Side-chain swaps in a minibinder against a RimI-like acetylase

The target was a ribosomal protein S18 acetylase RimI-like enzyme from Actinomycetes, possibly a single domain of it, and the binder was a 73-residue miniprotein. Every structure and effect described here was computed by a predictive model, not measured.

Target sequence: MHDDRTTAPTTPAPSSTSLPDGYAFAPVPPTSEEYVRLREISGLSPRTPAQAAGALANSWAWITARTEEGALAAMGRVLGDGTWYFHLADIATDPAHQRQGLGRAVMEHLIARIDEAAPPHPYITLLADPPGQRLYRSLGFVESDPSLGMRLPR

Starting design: DPPLTKQQKRDLRVFRKLYKRAAAEGDEEYMRSITENFLPEMARQAGARKDSPEEVARKKRRYMRALAEAVAQ

Predicted starting complex, target first:
Amino acid sequence: MHDDRTTAPTTPAPSSTSLPDGYAFAPVPPTSEEYVRLREISGLSPRTPAQAAGALANSWAWITARTEEGALAAMGRVLGDGTWYFHLADIATDPAHQRQGLGRAVMEHLIARIDEAAPPHPYITLLADPPGQRLYRSLGFVESDPSLGMRLPR
Amino acid sequence: DPPLTKQQKRDLRVFRKLYKRAAAEGDEEYMRSITENFLPEMARQAGARKDSPEEVARKKRRYMRALAEAVAQ
């Protein structure tokens, strides 16, 4: 996914590696139905079944946050070579679960996995839609000046 | 081995629910995805950043046994 959108940032979680009570990490992709639904309810552009299957199968890492009943509450994924170049995508939180710190927890988890896998100096990028920009800046992301983020419209 | 953290215990309970749901629906591909992806990550979360591959593998086996016991209930 190239549309890197998050819902409104929430109050910081108590720990960078933990979730609030009532939520658990599941380091698996969502199911195809869960992925498509979470993108839709989060206001992200639709993806075809083939695109969804590719994202689920081919991402370097996935993390999901789930309720204790197993419902998908938030997700995030990393594209990358596993050694130095990484891109964060599909950072999304279900609107019903916003303001619980899930977006931050997902991001911190993924960054920690990158840092563990690729020391020193991994190159970690994302494209930040406006709702997520405050969160990403709070995690230390900066604009790539003088480099530009560029996309080819299709 | 250190005892599981509160977070790891929550994660394992949810993992069991996801696995049982996939089993009830006959979704063998998702069941395999859960075991192939979940166990290495649980081992990583439980270990120090400096864990050797051997230590990670040992922790993975620990979580595999815990899962098998939980599913057998």

The starting design met the target with two helices. Helix 1 lay along the target's Tyr23 to Ala26 strand, Arg66 and the loop from Glu68 to Gly70. Binder residues Gln7, Arg10, Asp11 and Lys17 hydrogen-bonded to target backbone, Arg10 and Arg13 formed salt bridges with target Asp21 and Glu68 respectively, and Val14 and Leu18 supplied nonpolar contact.

Helix 2 followed the target's Pro27 to Thr31 loop, using Tyr30, Ile34, Asn37 and Phe38. Further along, binder Glu41 and Arg44 reached a target helix at His109 and Glu116. This design was the first running best, and each mutant was made from and compared with the running best of the moment.

1. Glutamate in place of Leu18 was predicted to be deleterious. The leucine, on helix 1, had rested against target Arg66 and Gly70, and the mutant could not be placed reliably. Although glutamate can pair with arginine, this spot may have needed nonpolar contact with the arginine's carbon chain. Leu18 stayed.

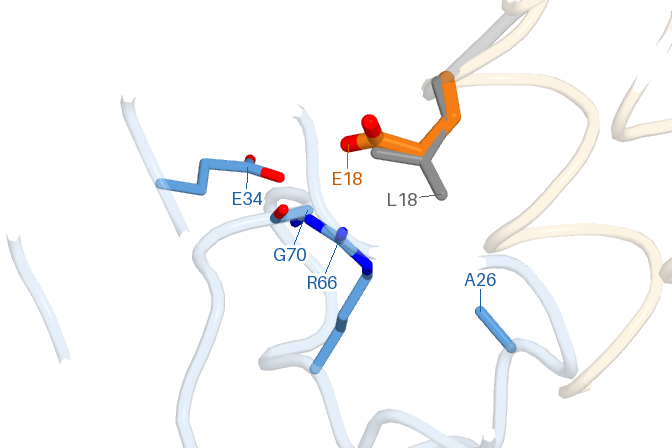
Glutamate (orange) in place of Leu18 (gray), laid onto the earlier pose, with target Ala26, Glu34, Arg66 and Gly70 in blue. Here and below, any dashes link polar atoms that lie close in one sampled model; the text goes by what most predictions agree on, which may be fewer bonds.

2. Valine in place of Asp11, together with asparagine in place of Val14, was expected to reduce affinity. Asp11 had bonded to the backbone of target Phe25, while Val14 sat among target Ala24, Arg66 and Glu68. No dependable binding mode emerged. A polar amide may have suited the valine's niche poorly, but neither swap was tested alone, and both were dropped.

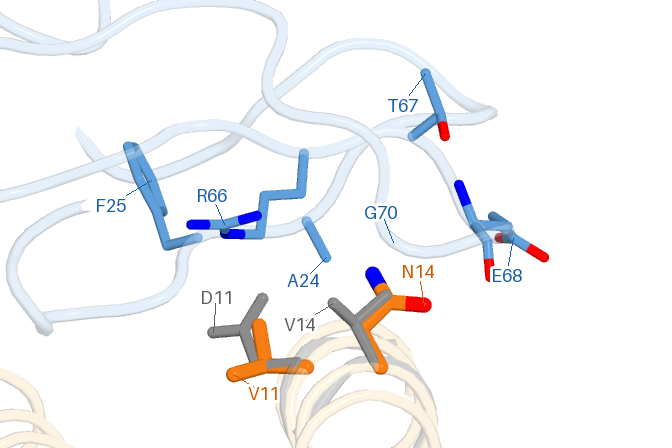
Valine in place of Asp11 and asparagine in place of Val14, laid onto the earlier pose near target Ala24, Phe25, Arg66 and Glu68.

3. Leucine in place of Asn37 was predicted to be neutral. The asparagine, on helix 2, had touched target Val28. A more hydrophobic neighbour for that valine brought no evident gain, and the mutant's pose was too uncertain to show why. The running best was unchanged.

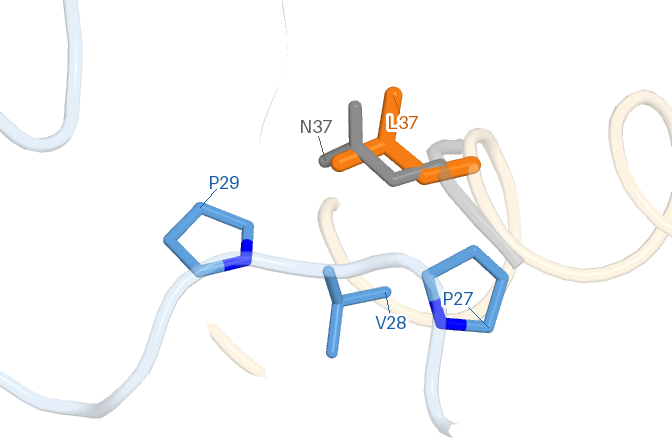
Leucine in place of Asn37, beside target Pro27, Val28 and Pro29.

4. Threonine in place of Asp11 was predicted to strengthen binding. The aspartate's hydrogen bond to target Phe25 gave way to glancing contact with Ala24 and Phe25. Elsewhere, binder Phe15 met target Ala26 and binder Arg44 met target His109, while Gln7 lost its bond to target Leu19. The benefit may have come from the binder settling differently, since threonine itself did little. This mutant became the running best.

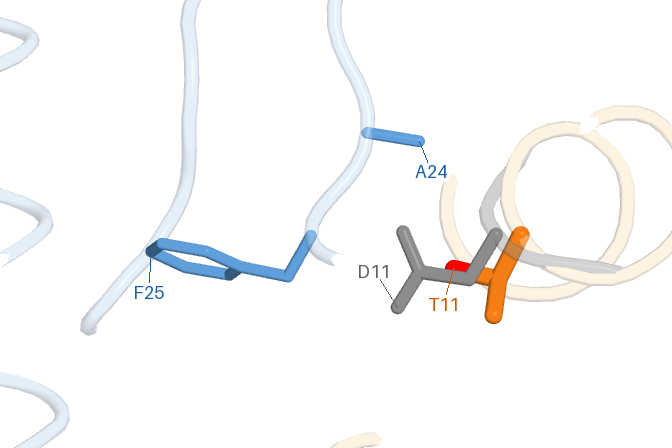
Threonine in place of Asp11, beside target Ala24 and Phe25.

5. With arginine in place of Glu41, the design was far less likely to bind, by the model. The glutamate had lain against target Pro27 and hydrogen-bonded to His109. The mutant had no trustworthy pose, but a longer, positive side chain plausibly fitted badly near target Arg113. The swap was discarded.

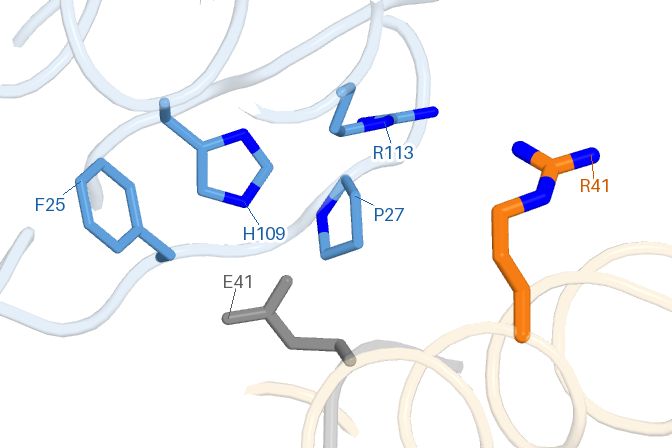
Arginine in place of Glu41, laid onto the earlier pose near target Phe25, Pro27, His109 and Arg113.

6. Tyrosine in place of Leu18 was predicted to weaken binding greatly. Leucine had leaned on target Arg66, and with tyrosine the binder's position became uncertain. Taken with the glutamate mutant, this suggested a site suited to a moderately sized nonpolar group, with little tolerance for an acid or a bulky ring. Leu18 was again retained.

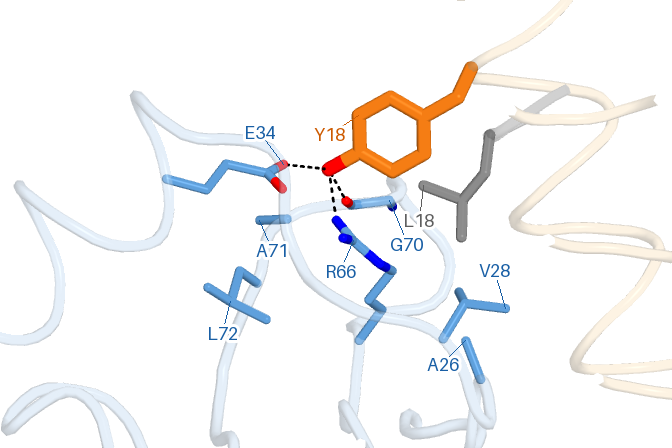
Tyrosine in place of Leu18, among target Ala26, Val28, Glu34, Arg66 and Gly70.

7. Tyrosine in place of Ile34 was predicted to be strongly deleterious. In the running best the isoleucine only grazed target Val28, and the mutant gave no reliable complex, so the contacts did not explain so large a loss. The ring may have crowded the interface or disturbed the binder's own helix packing. Ile34 stayed.

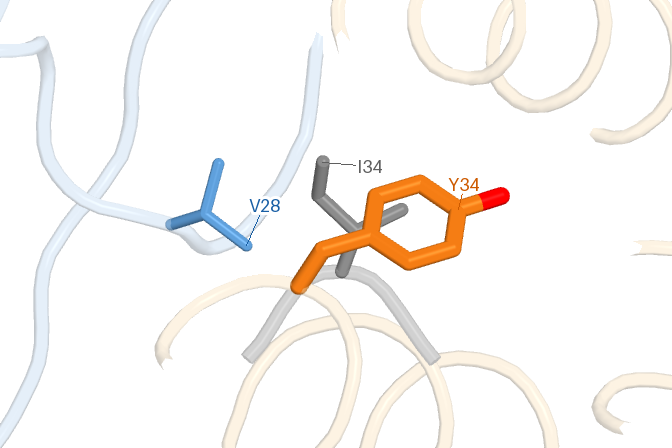
Tyrosine in place of Ile34, beside target Val28.

8. Phenylalanine in place of Tyr30 was expected to reduce affinity. Tyrosine had covered target Val28 and Pro29 and hydrogen-bonded to the Pro29 backbone, whereas phenylalanine kept only the Val28 contact. Binder Arg21 also traded a salt bridge with target Glu34 for a bond to the Glu69 backbone. Since the two rings differ only by a hydroxyl, its lost hydrogen bond was the likeliest cause. Tyr30 was kept.

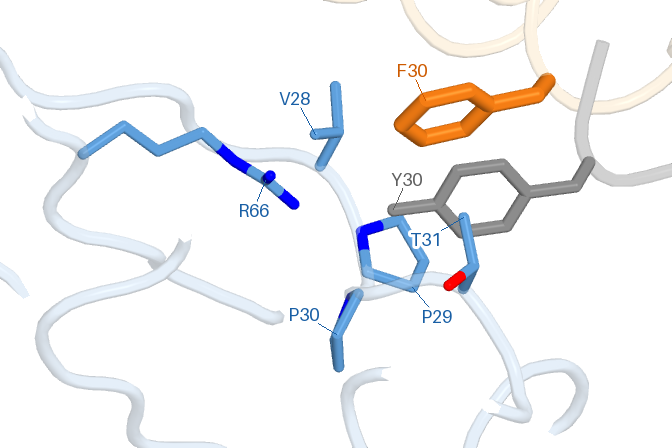
Phenylalanine in place of Tyr30, near target Val28, Pro29, Pro30 and Thr31.

9. Serine in place of Glu41, combined with glutamine in place of Arg44, was predicted to weaken binding. Both original residues had hydrogen-bonded to target His109, and Arg44 also formed a salt bridge with target Glu116 while lying close to the like-charged Arg113. Shorter, uncharged side chains may have lost their hold on this helix, but the pose was unresolved and the two effects could not be separated. Neither swap was carried forward.

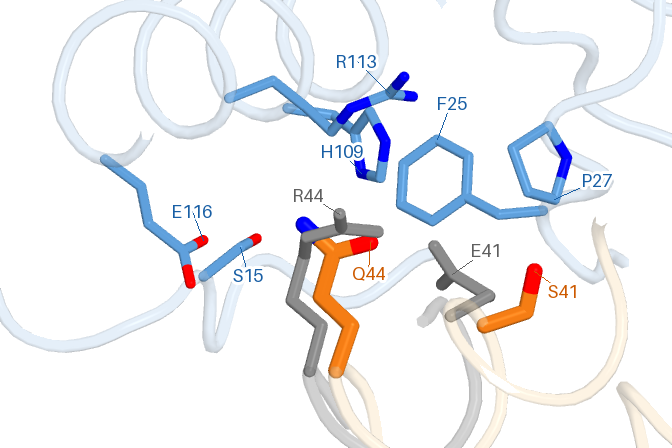
Serine in place of Glu41 and glutamine in place of Arg44, near target Pro27, His109, Arg113 and Glu116.

10. Tyrosine in place of Val14, with methionine in place of Asn37, left the design much less likely to bind, by the model. Val14 had nestled against target Ala24, Arg66 and Glu68, and Asn37 against target Pro27 and Val28. The mutant could not be positioned with confidence. Because leucine had been tolerated at position 37, an oversized ring at 14 was the stronger suspect, though unproven. The running best stood.

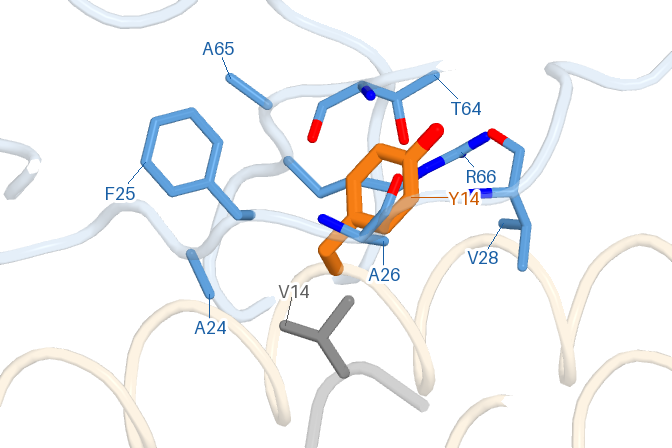
Tyrosine in place of Val14, laid onto the earlier pose near target Ala24, Phe25, Ala26 and Arg66.

11. Isoleucine in place of Ser33, with arginine in place of Pro40, was expected to enhance affinity greatly. Serine had only brushed target Val28 and Pro29, whereas isoleucine pressed against Val28. Proline had made no lasting contact, whereas arginine lay along target Arg113 despite their shared charge. Binder Gln7 took over from Arg10 in bonding to the target Tyr23 backbone, and Arg21 gained bonds to the backbone of target Glu69 and Gly70. Better nonpolar contact and removal of a proline from helix 2 could both have helped, but neither swap was isolated. Both entered the running best.

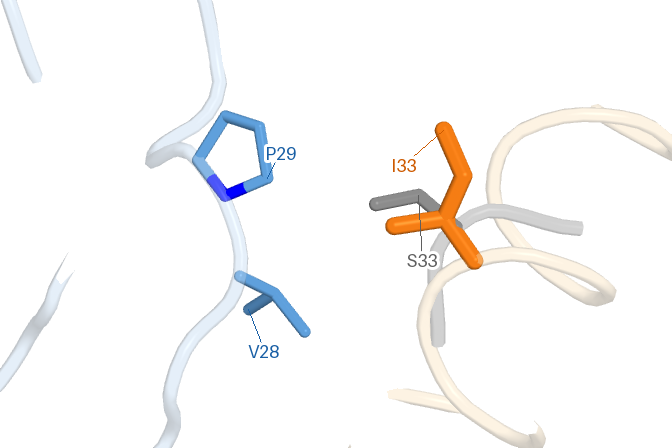
Isoleucine in place of Ser33, beside target Val28 and Pro29.

12. Glycine in place of Asn37 was predicted to be beneficial. Asparagine had sat against target Pro27 and Val28, which glycine scarcely reached. Its neighbours gained, however: binder Ile33, Arg40 and Glu41 now met target Pro29, Pro27 and Phe25 respectively, although binder Phe15 lost touch with Pro27. Glycine usually costs a helix some stability, but here removing the side chain may have allowed a closer approach that leucine could not. This mutant became the running best.

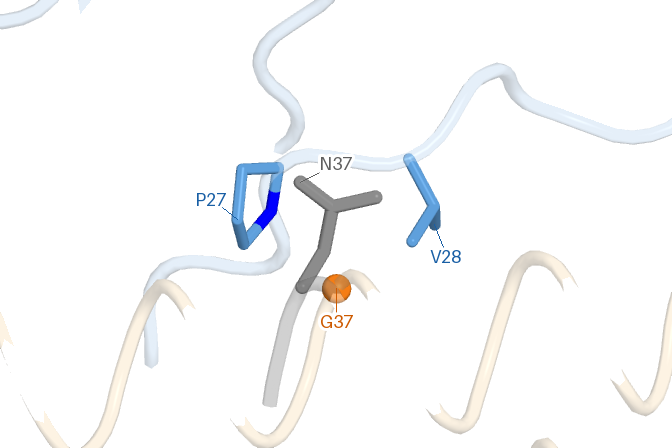
Glycine in place of Asn37, beside target Pro27 and Val28.

13. Alanine in place of Arg21 was expected to leave affinity about the same. The arginine had bonded to the backbone of target Glu69 and Gly70, but also sat near the positive Arg66. Alanine made no consistent contact. Relief from repulsion may have offset the lost bonds, or those bonds may have been worth little. Arg21 remained.

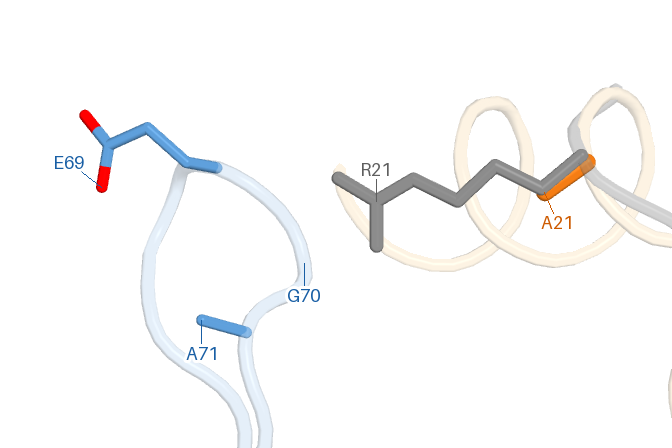
Alanine in place of Arg21, near target Glu69, Gly70 and Ala71.

14. Leucine in place of Glu41 was predicted to be highly deleterious. Leucine touched target Phe25 and Pro27 just as glutamate had, so local contacts did not explain the loss. Further off, binder Val14 and Lys17 lost contacts with target Glu68, and Phe15 left target Ala26, while binder Arg10 gained a salt bridge to target Asp21 and Phe38 met target Ala26 and Pro27. Every mutant lacking Glu41 had fared worse, suggesting that its negative charge mattered, perhaps by balancing nearby arginines. Glu41 was kept.

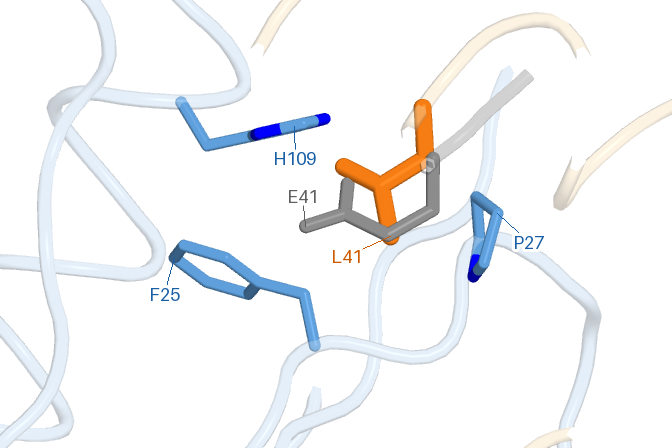
Leucine in place of Glu41, near target Phe25, Pro27 and His109.

15. With tyrosine in place of Arg40, the design was about as likely to bind, by the model. Tyrosine preserved the contacts with target Pro27 and Arg113, added one with Pro12 and removed the like-charge pairing. Position 40 therefore seemed not to need a positive charge, as another large side chain served equally. The running best retained arginine.

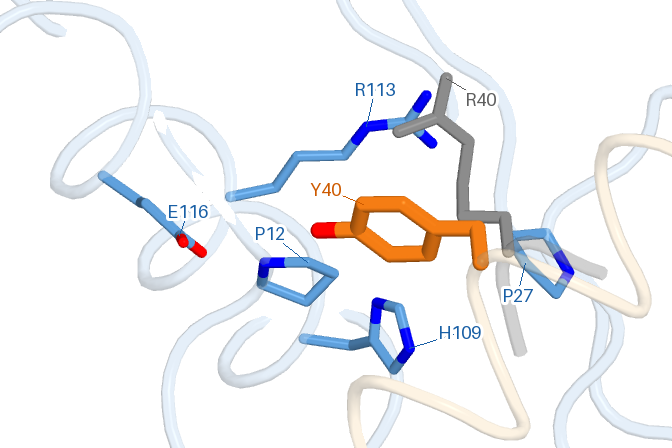
Tyrosine in place of Arg40, near target Pro12, Pro27 and Arg113.

16. Alanine in place of Arg49 was predicted to be neutral. This arginine, in a binder loop, had touched target Glu116, and alanine had no stable partner. That contact at the rim of the interface apparently contributed little, and the swap was not taken up.

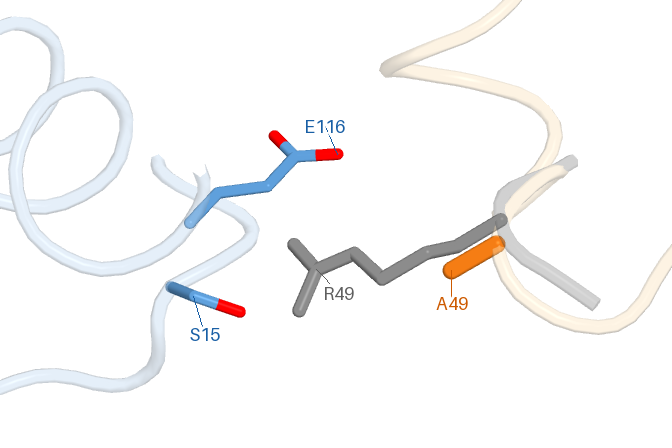
Alanine in place of Arg49, near target Ser15 and Glu116.

The best design overall was mutant 12, which was far more likely to bind than the starting design, by the model, and had a confidently predicted interface. It carried threonine in place of Asp11, isoleucine in place of Ser33, glycine in place of Asn37 and arginine in place of Pro40.

Final design: DPPLTKQQKRTLRVFRKLYKRAAAEGDEEYMRIITEGFLREMARQAGARKDSPEEVARKKRRYMRALAEAVAQ

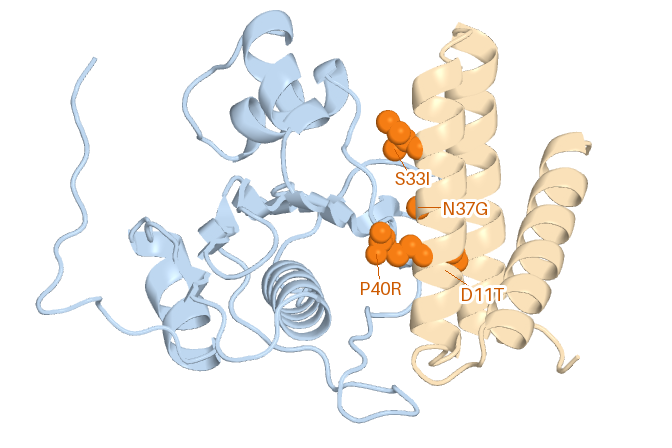
The final complex, with the target in pale blue, the binder in pale orange and the side chains that differ from the start as orange spheres.

On binder helix 1, the predictions favored compact nonpolar side chains, Val14 and Leu18, against the target's Ala24 and Arg66 patch, and threonine over aspartate at position 11. Around these, binder Arg10 and Arg13 paired with target Glu68, and Gln7 and Lys17 bonded to target backbone, though none of those four was varied.

On helix 2, they favored a close fit to the target's Pro27 to Pro29 stretch: tyrosine with its hydroxyl at binder position 30, isoleucine at 34, glycine at 37, and isoleucine at 33 together with arginine or tyrosine rather than proline at 40. Glutamate was preferred at 41, with Arg44 alongside it against target His109. The side chains of binder Arg21 and Arg49 each appeared dispensable.

The predictions argued against tyrosine at binder positions 18 and 34, an acid at 18, phenylalanine at 30 and either arginine or leucine at 41. Less certainly, since only paired swaps tested it, they also argued against a polar or bulky residue at position 14.